The target is the glycine cleavage system H protein from Syntrophotalea, or possibly one domain of it: MLFPEELYYNEDHVWIEEDGGQATIGVTEYLQDELAEALSIELPEVGTELEMGDTLATIELRQGTLEIYSPLSGEVLEANQDLTDSPDWLSSSPYEDGWIVRLKLVEADELEDLMDADNYTEFVQGEN

The starting binder is a 78-residue miniprotein: SEEEEEAVREFEAGEADEPVERRLEFISRFFPQAARGLRRIYERAKEIEDREKRRKAVIYAHRQLMIALAPARRRARQ

Here is the predicted structure of the unmutated complex.
Amino acid sequence: MLFPEELYYNEDHVWIEEDGGQATIGVTEYLQDELAEALSIELPEVGTELEMGDTLATIELRQGTLEIYSPLSGEVLEANQDLTDSPDWLSSSPYEDGWIVRLKLVEADELEDLMDADNYTEFVQGEN
Amino acid sequence: SEEEEEAVREFEAGEADEPVERRLEFISRFFPQAARGLRRIYERAKEIEDREKRRKAVIYAHRQLMIALAPARRRARQ
């Protein structure tokens, strides 16, 4: 698996694209086999204020649910409503069509908690 | 969960620093950047004054720590 170099990553297999104090957030390809079972996703409302560790989305799977936790604190600027009709994009197009939320960041120092692509690649290799 | 509630109880009792440091030190042997980020998450949680917000942050810190322990243990066996 290759992970885009311009993104940041965490241990939950969440990717983050930061630009100008905003972050686009999704899940990495590491979760694709599990997410192929996705039936639906619950998204936050625009304007919701999230803190690091709050649930930003809940994905219903055939065999349970998967909660996606926000890696960063921020206000939801946009949620990808196309995922309500096409949850399969979470697994088929995780870095493009499968983005989940865009946040306006309120604590930029939290970005320093994250891994770059090289570090994340090493981390994923340890999970195998 | 019961594990998460215990982590909160240890934190509120002032007993969490040593087990957290021990886990971070172990993780850092294999994933030093991940361990630095996890340490920042834990230390930031300690600075939160609102009890309910702090409780959530402690739970999150605990979850991330446990997630990182599995690959670190696997690397240690190699």

The site is strongly acidic. It takes in the target loops around E11 and E51–D54, the strand residue Y69, the stretch from D109 to D113, and the C-terminal helix carrying N119, F123, G126 and E127. The binder meets it mainly with helices 3 and 4. Its R40, R44 and K53 form salt bridges, I41 and Y60 lie against target M52, and F31 and P71 both rest on target F123. Every structure and every effect reported here is computed rather than measured.

Each variant is built on, and compared with, the parent sequence, meaning the best design so far.

The G37H variant is predicted to engage the target much less strongly than the parent sequence does. Binder G37, in helix 3, only grazes target D113, and with histidine there the complex has no reliable placement. This parent apparently cannot turn the added bulk into a stable contact, though no structure shows why. The mutation is dropped.

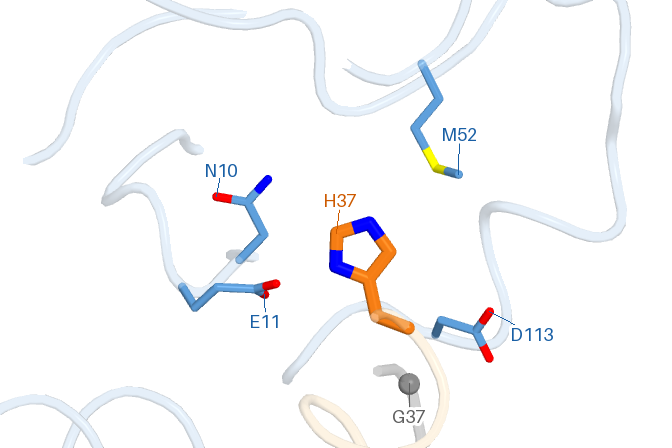
Binder G37H near target N10, E11, M52 and D113, with the old side chain in gray, the new one in orange and target residues in blue. Here and below, any dashes link polar atoms that lie close in one sampled model; the discussion ignores those that don't recur across predictions.

The thing to know about R44P/R74W is that it greatly weakens the predicted interaction. Binder R44, in helix 3, forms a salt bridge with target D113 and lies against E110, while R74, in helix 4, hydrogen bonds to the backbone of target G126 and E127. The variant has no dependable binding position. It gives up two positive charges facing an acidic surface and puts a proline into a helix, and either change could be responsible.

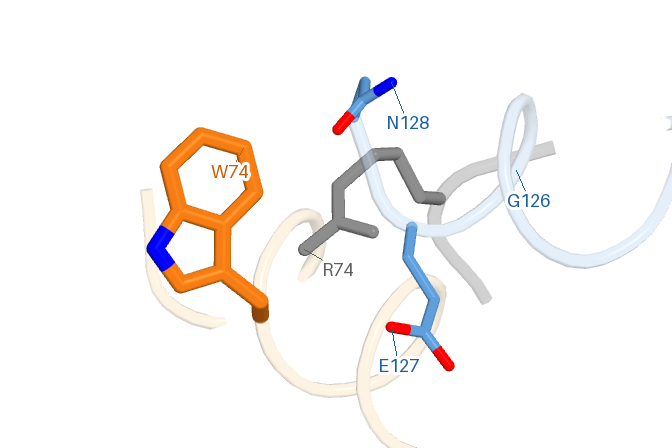
R74W beside target G126, E127 and N128, with the variant overlaid on the parent's pose.

The effect of K56Q/R75H on predicted binding is a large reduction. Both positions are in binder helix 4, where K56 brushes target D54 and R75 leans on target G126. Light as these contacts are, the variant cannot be placed with confidence. Lost positive charge is a plausible cause, but the two mutations are not separated.

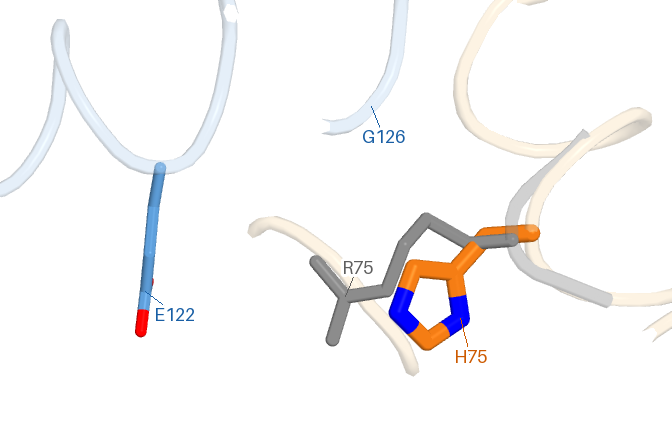
R75H near target E122 and G126, with the variant overlaid on the parent's pose.

The F31Y/A68E variant is modelled as binding far less strongly than the parent sequence. Binder F31, in the loop before helix 3, sits against target F123, and A68, in helix 4, is just within reach of target E11 and F123. No convincing complex emerges. A hydroxyl and a carboxylate both arrive near a hydrophobic contact, and the carboxylate may also be repelled by E11.

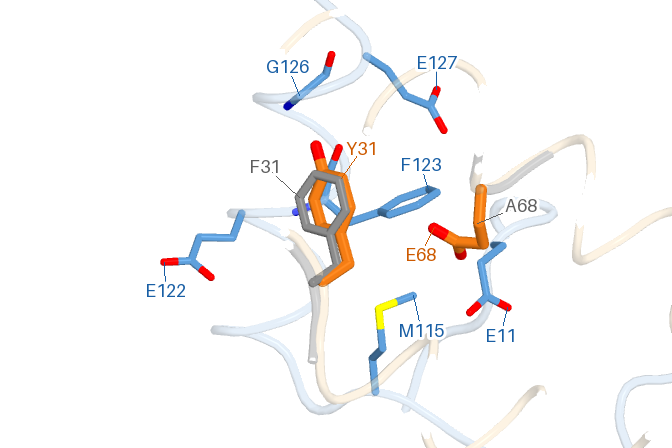
F31Y and A68E among target E11, M115, E122, F123, G126 and E127, with the variant overlaid on the parent's pose.

R74F, on its own, sharply weakens the computed interaction. The arginine's hydrogen bonds to the backbone of target G126 and E127 give way to an uncertain binding position. Phenylalanine has neither a charge nor a side-chain hydrogen-bond donor, which suggests that the target's acidic C-terminal end needs a polar, basic partner. Losing R74 could likewise be enough to explain R44P/R74W.

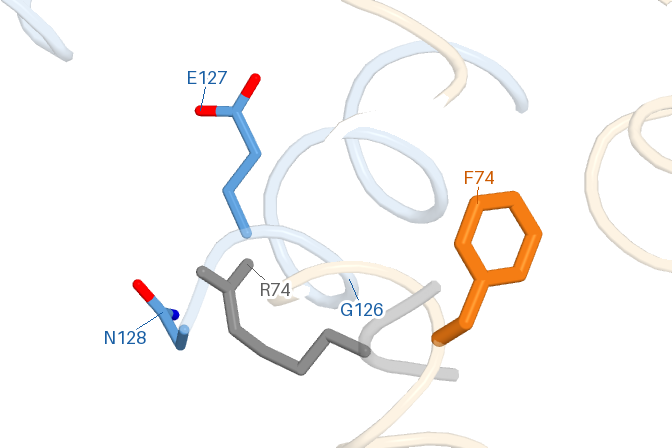
R74F beside target G126, E127 and N128.

For F31Y/A34G, the predicted effect on binding is a steep reduction. Binder A34, early in helix 3, makes glancing contact with target E11 and M115. Glycine removes its methyl group and tends to loosen a helix, while tyrosine alters the ring that meets target F123. The variant's placement is unreliable, so the blame cannot be divided.

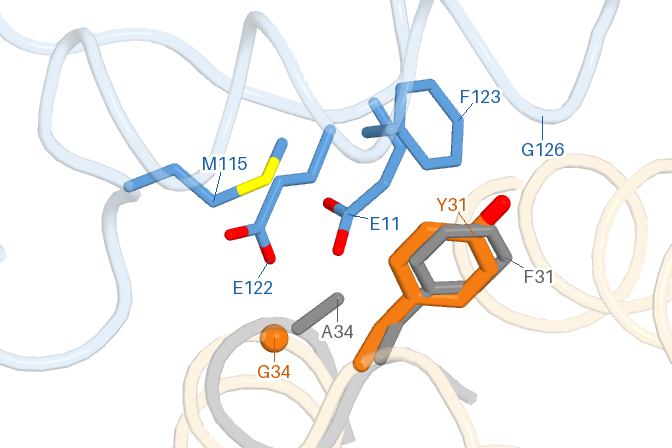
F31Y and A34G near target E11, M115, E122, F123 and G126.

The F31Y/R40S variant is expected to hold the target much less firmly than the parent sequence does. Binder R40, in helix 3, forms salt bridges with target E112 and D113 and hydrogen bonds to the backbone of D109. Serine is too short and too neutral to stand in for it, and the variant finds no settled position. F31Y has now appeared in three losing pairs, but never alone, so its own cost is unknown.

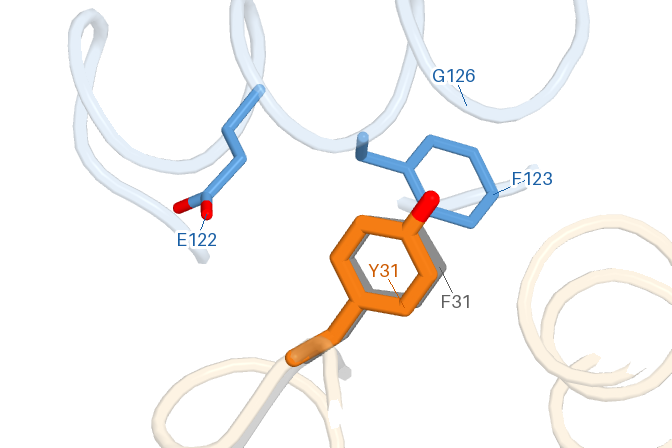
F31Y near target E122, F123 and G126.

The point about F31H is that it severely weakens the predicted interaction with no second mutation involved. The parent's phenylalanine lies against target F123, whereas the histidine variant has no trustworthy arrangement on the target. A smaller, more polar ring seems a poor substitute at one of the site's few hydrophobic patches.

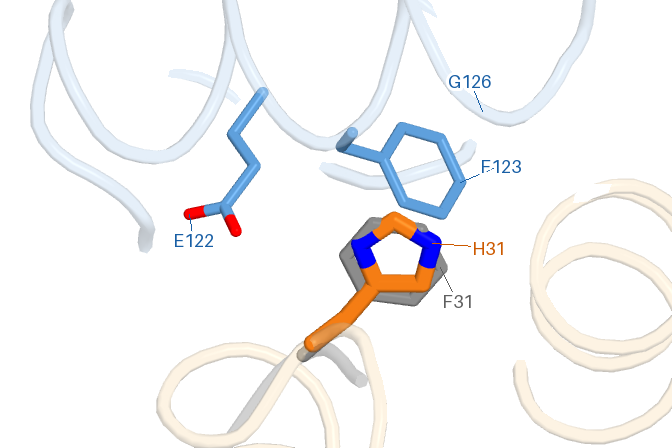
F31H near target E122, F123 and G126.

The computed effect of Q64Y/R74F, judged against the parent sequence, is a large reduction. Binder Q64, in helix 4, skims target N10, E11 and D12, and the variant again lacks a credible binding position. R74F alone already does this, so the result shows only that tyrosine at 64 does not rescue it. The starting design is still the parent.

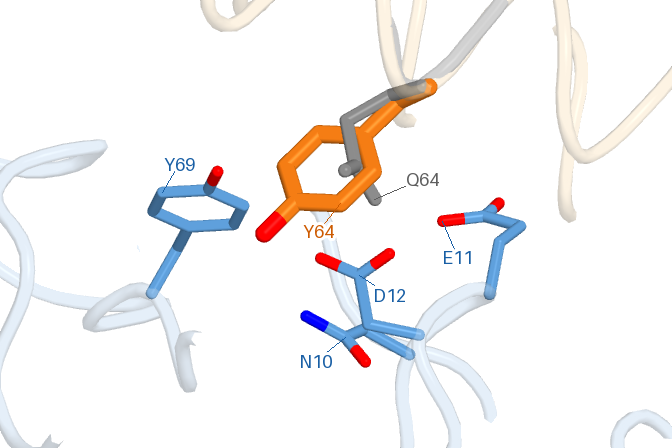
Q64Y near target N10, E11, D12 and Y69, with the variant overlaid on the parent's pose.

The A57R/P71V variant is predicted to engage the target much more strongly than the parent sequence does. Both mutations are in binder helix 4. A57 makes no lasting contact, but R57 forms salt bridges with target E51 and E110, lies against M52 and hydrogen bonds to its backbone. V71 meets the same target residues as P71 did, F123, G126 and E127, and may give a more regular helix by restoring a backbone NH. Elsewhere, binder K56 gains a salt bridge with target D54 and binder Q33 reaches target M115 and D116, while binder R75 leaves target G126. Neither mutation is tested alone, so the gain belongs to the pair. This variant becomes the parent sequence.

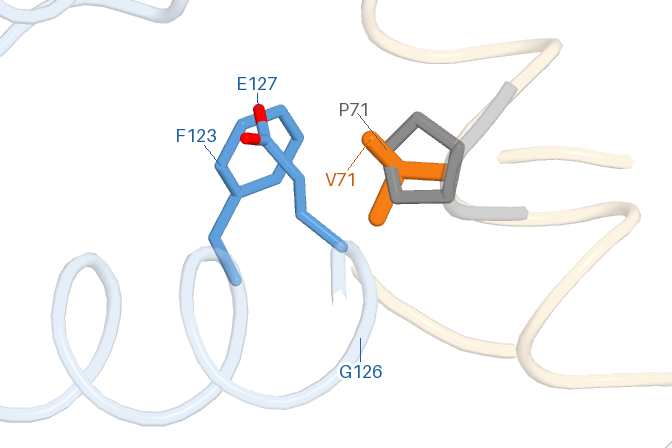
P71V against target F123, G126 and E127.

The thing to know about E10A is that it leaves the predicted interaction about where it was. Binder position 10 is in helix 1 and stays clear of the target as either residue. Removing a negative charge away from the interface appears to matter little, and the parent is retained.

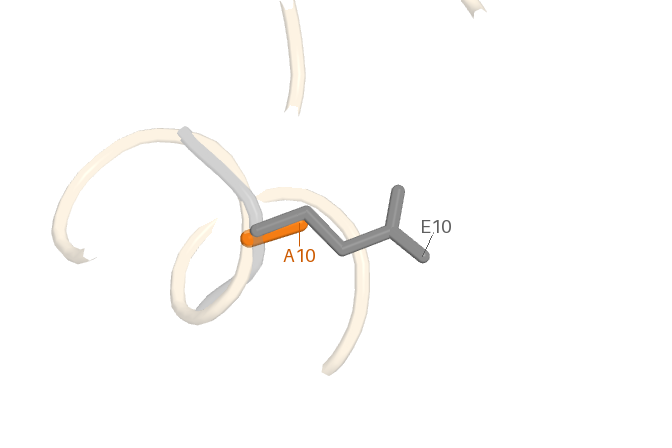
Binder E10A, with no target residue close enough to be drawn.

The effect of G37H on predicted binding, judged against the current parent sequence, is an improvement. Where glycine only grazes target D113, histidine hydrogen bonds to target E11 and fits against E11, M52 and D113. The binder shifts on the target: its F31 gains contact with target E122, Q33 with L114 and A34 with E11, while its Q33 loses contacts with D116 and N119, and R40 no longer lies against E112. The same mutation was strongly unfavorable in the starting design, so its value depends on the background. A57R/P71V may anchor the binder well enough for it to adjust around the ring. G37H is carried forward into the parent sequence.

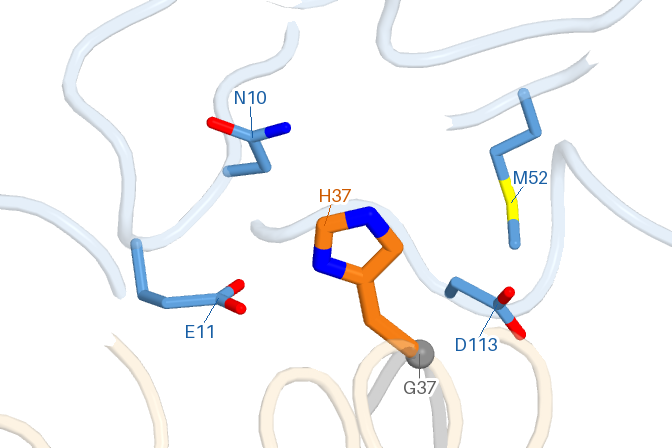
G37H among target N10, E11, M52 and D113, with the previous binder overlaid on the new pose.

The V71A variant is modelled as engaging the target far less strongly than the parent sequence does. Alanine still touches target F123, G126 and E127, but binder A68 loses contact with F123 and binder K56 loses a hydrogen bond to target T55. New contacts from binder R36 to target D113 and from binder R74 to target G126 do not compensate. Since alanine suits a helix well, the likelier problem is that one methyl group covers this patch less fully than valine does. V71 stays.

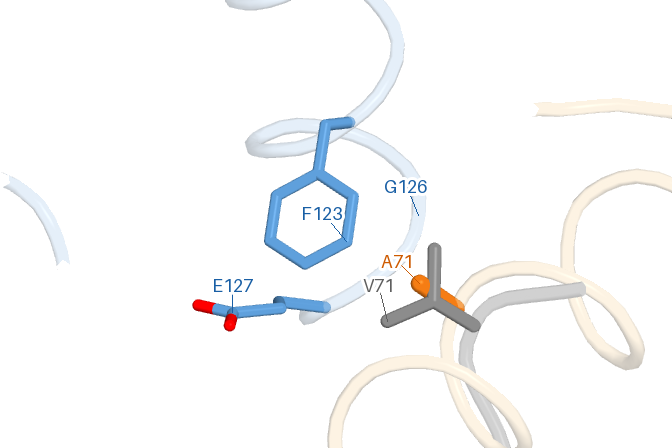
V71A against target F123, G126 and E127.

L38K/R74T greatly weakens the expected interaction. In this parent, binder L38 in helix 3 lightly touches target E11, and binder R74 hydrogen bonds to the backbone of target G126 and N128. The variant's position on the target is unresolved. Threonine lacks the arginine's reach and charge, in keeping with the earlier losses at 74, but lysine at 38 may also disturb the binder's own packing.

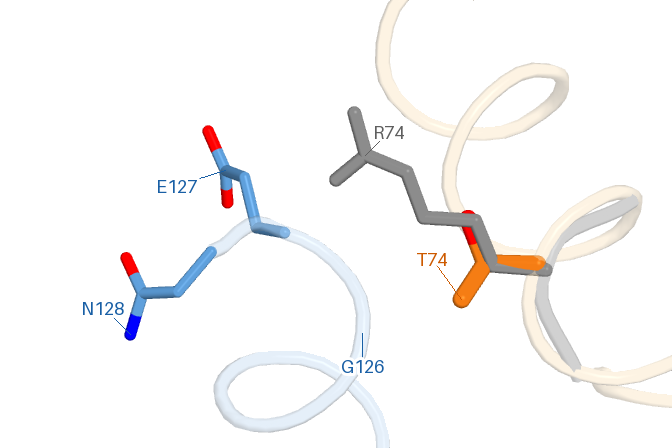
R74T beside target G126, E127 and N128, with the variant overlaid on the parent's pose.

The effect of Q64L on computed binding is roughly neutral. Binder Q64 now hydrogen bonds to target D12, and leucine keeps the contact without the bond. The binder shifts, and its Q33 trades a hydrogen bond to target N119 for bonds to the backbone of D113 and L114, while its R36 loses one to the backbone of target E112. The bond at 64 seems dispensable, or is offset by this rearrangement. The parent keeps Q64.

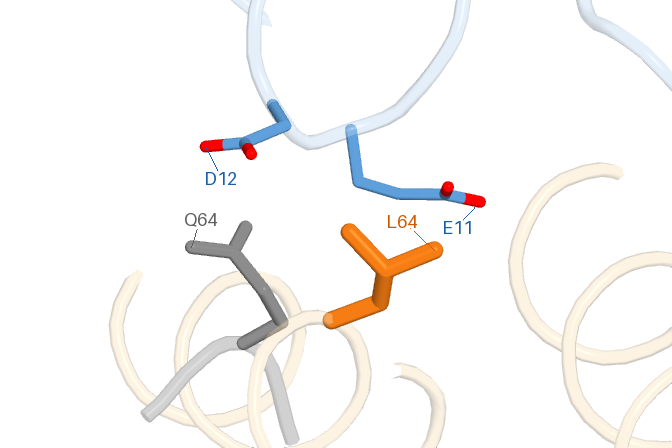
Q64L near target E11 and D12.

The A34S variant is predicted to bind much less strongly than the parent sequence. Binder A34 now sits against target E11, whereas serine only brushes E11 and M115, and binder R40 loses its hydrogen bond to the backbone of target D109. These small changes do not fully explain so large a loss. Serine's polarity and weaker preference for helices may both unsettle the start of helix 3.

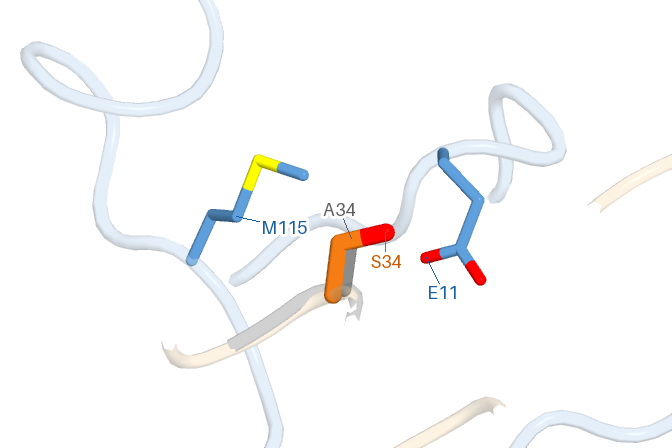
A34S near target E11 and M115.

What stands out about F26V/A34S is that it too weakens the predicted interaction by a wide margin. Binder position 26, in helix 2, stays off the target as either residue. This time S34 hydrogen bonds to target E11, and binder R36 and I41 gain contacts with target D113 and M52, respectively. However, binder H37 no longer lies against E11, and binder K53 and K56 lose their bonds to target D54 and T55. Serine at 34 thus fares badly with or without its hydrogen bond, and any separate cost of F26V is hidden.

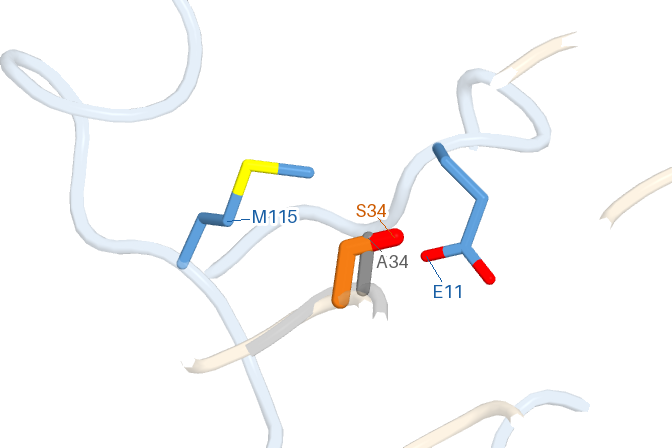
A34S, in the F26V/A34S variant, near target E11 and M115.

The modelled effect of Y42F on binding is essentially neutral. Binder position 42 is in helix 3 but has no persistent contact with the target before or after, so the hydroxyl appears unimportant to the interface. The parent is unchanged.

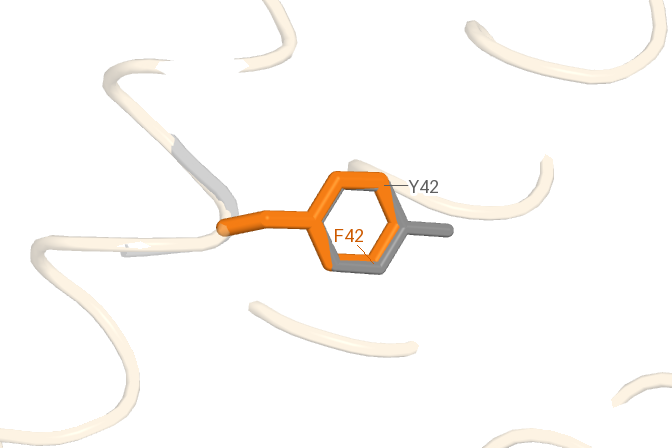
Binder Y42F, with no target residue close enough to be drawn.

The F30Y variant is predicted to engage the target about as strongly as the parent sequence does. Although binder position 30, in helix 2, is next to F31, neither ring there keeps contact with the target. The added hydroxyl seems to be tolerated, and it is not carried forward.

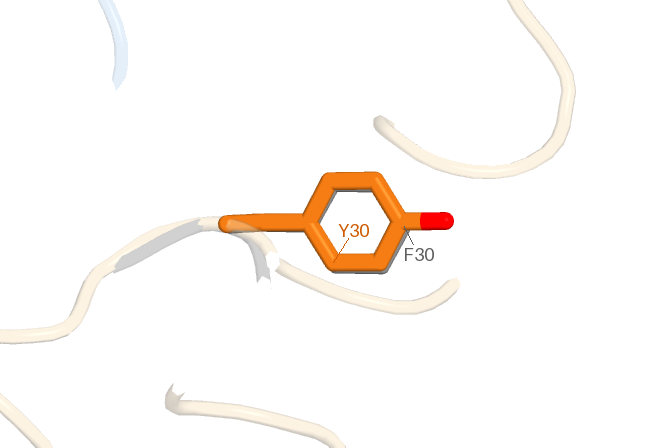
Binder F30Y, with no target residue close enough to be drawn.

The best design overall is G37H/A57R/P71V, which has a confidently modelled interface and is predicted to bind far better than the starting design: SEEEEEAVREFEAGEADEPVERRLEFISRFFPQAARHLRRIYERAKEIEDREKRRKRVIYAHRQLMIALAVARRRARQ

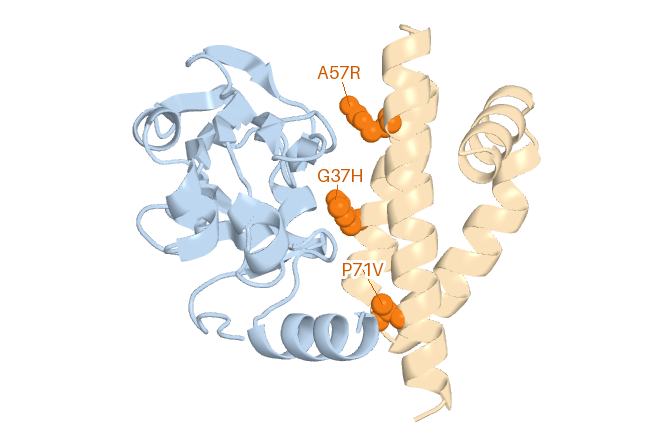
The whole final complex, with the target in pale blue, the binder in pale orange and the side chains that differ from the start as orange spheres.

The predictions favor a binder that meets this acidic surface with long, basic side chains. In the final model, binder R40 pairs with target D113, R44 with E110, K53 and R57 with D54, K56 with E67, and R75 with E122. R57 also hydrogen bonds to the backbone of target M52 and G53, and R74 to that of G126 and N128. The evidence is most direct for R74, since the other basic positions were changed only in pairs or not at all.

They also favor nonpolar cover for target F123, from binder F31, A68 and V71, with phenylalanine preferred to histidine at 31 and valine to alanine at 71. Near target E11, they favor alanine at binder position 34 and histidine at 37, although the histidine helps only in the background containing A57R/P71V. Position 64 accepts glutamine or leucine, and the mutations tried at 10, 30 and 42, away from the target, make little difference.

The changes to avoid, by these predictions, are stripping positive charge from the binding face, making the residues around target F123 smaller or more polar, and putting serine at binder position 34, even where it gains a hydrogen bond.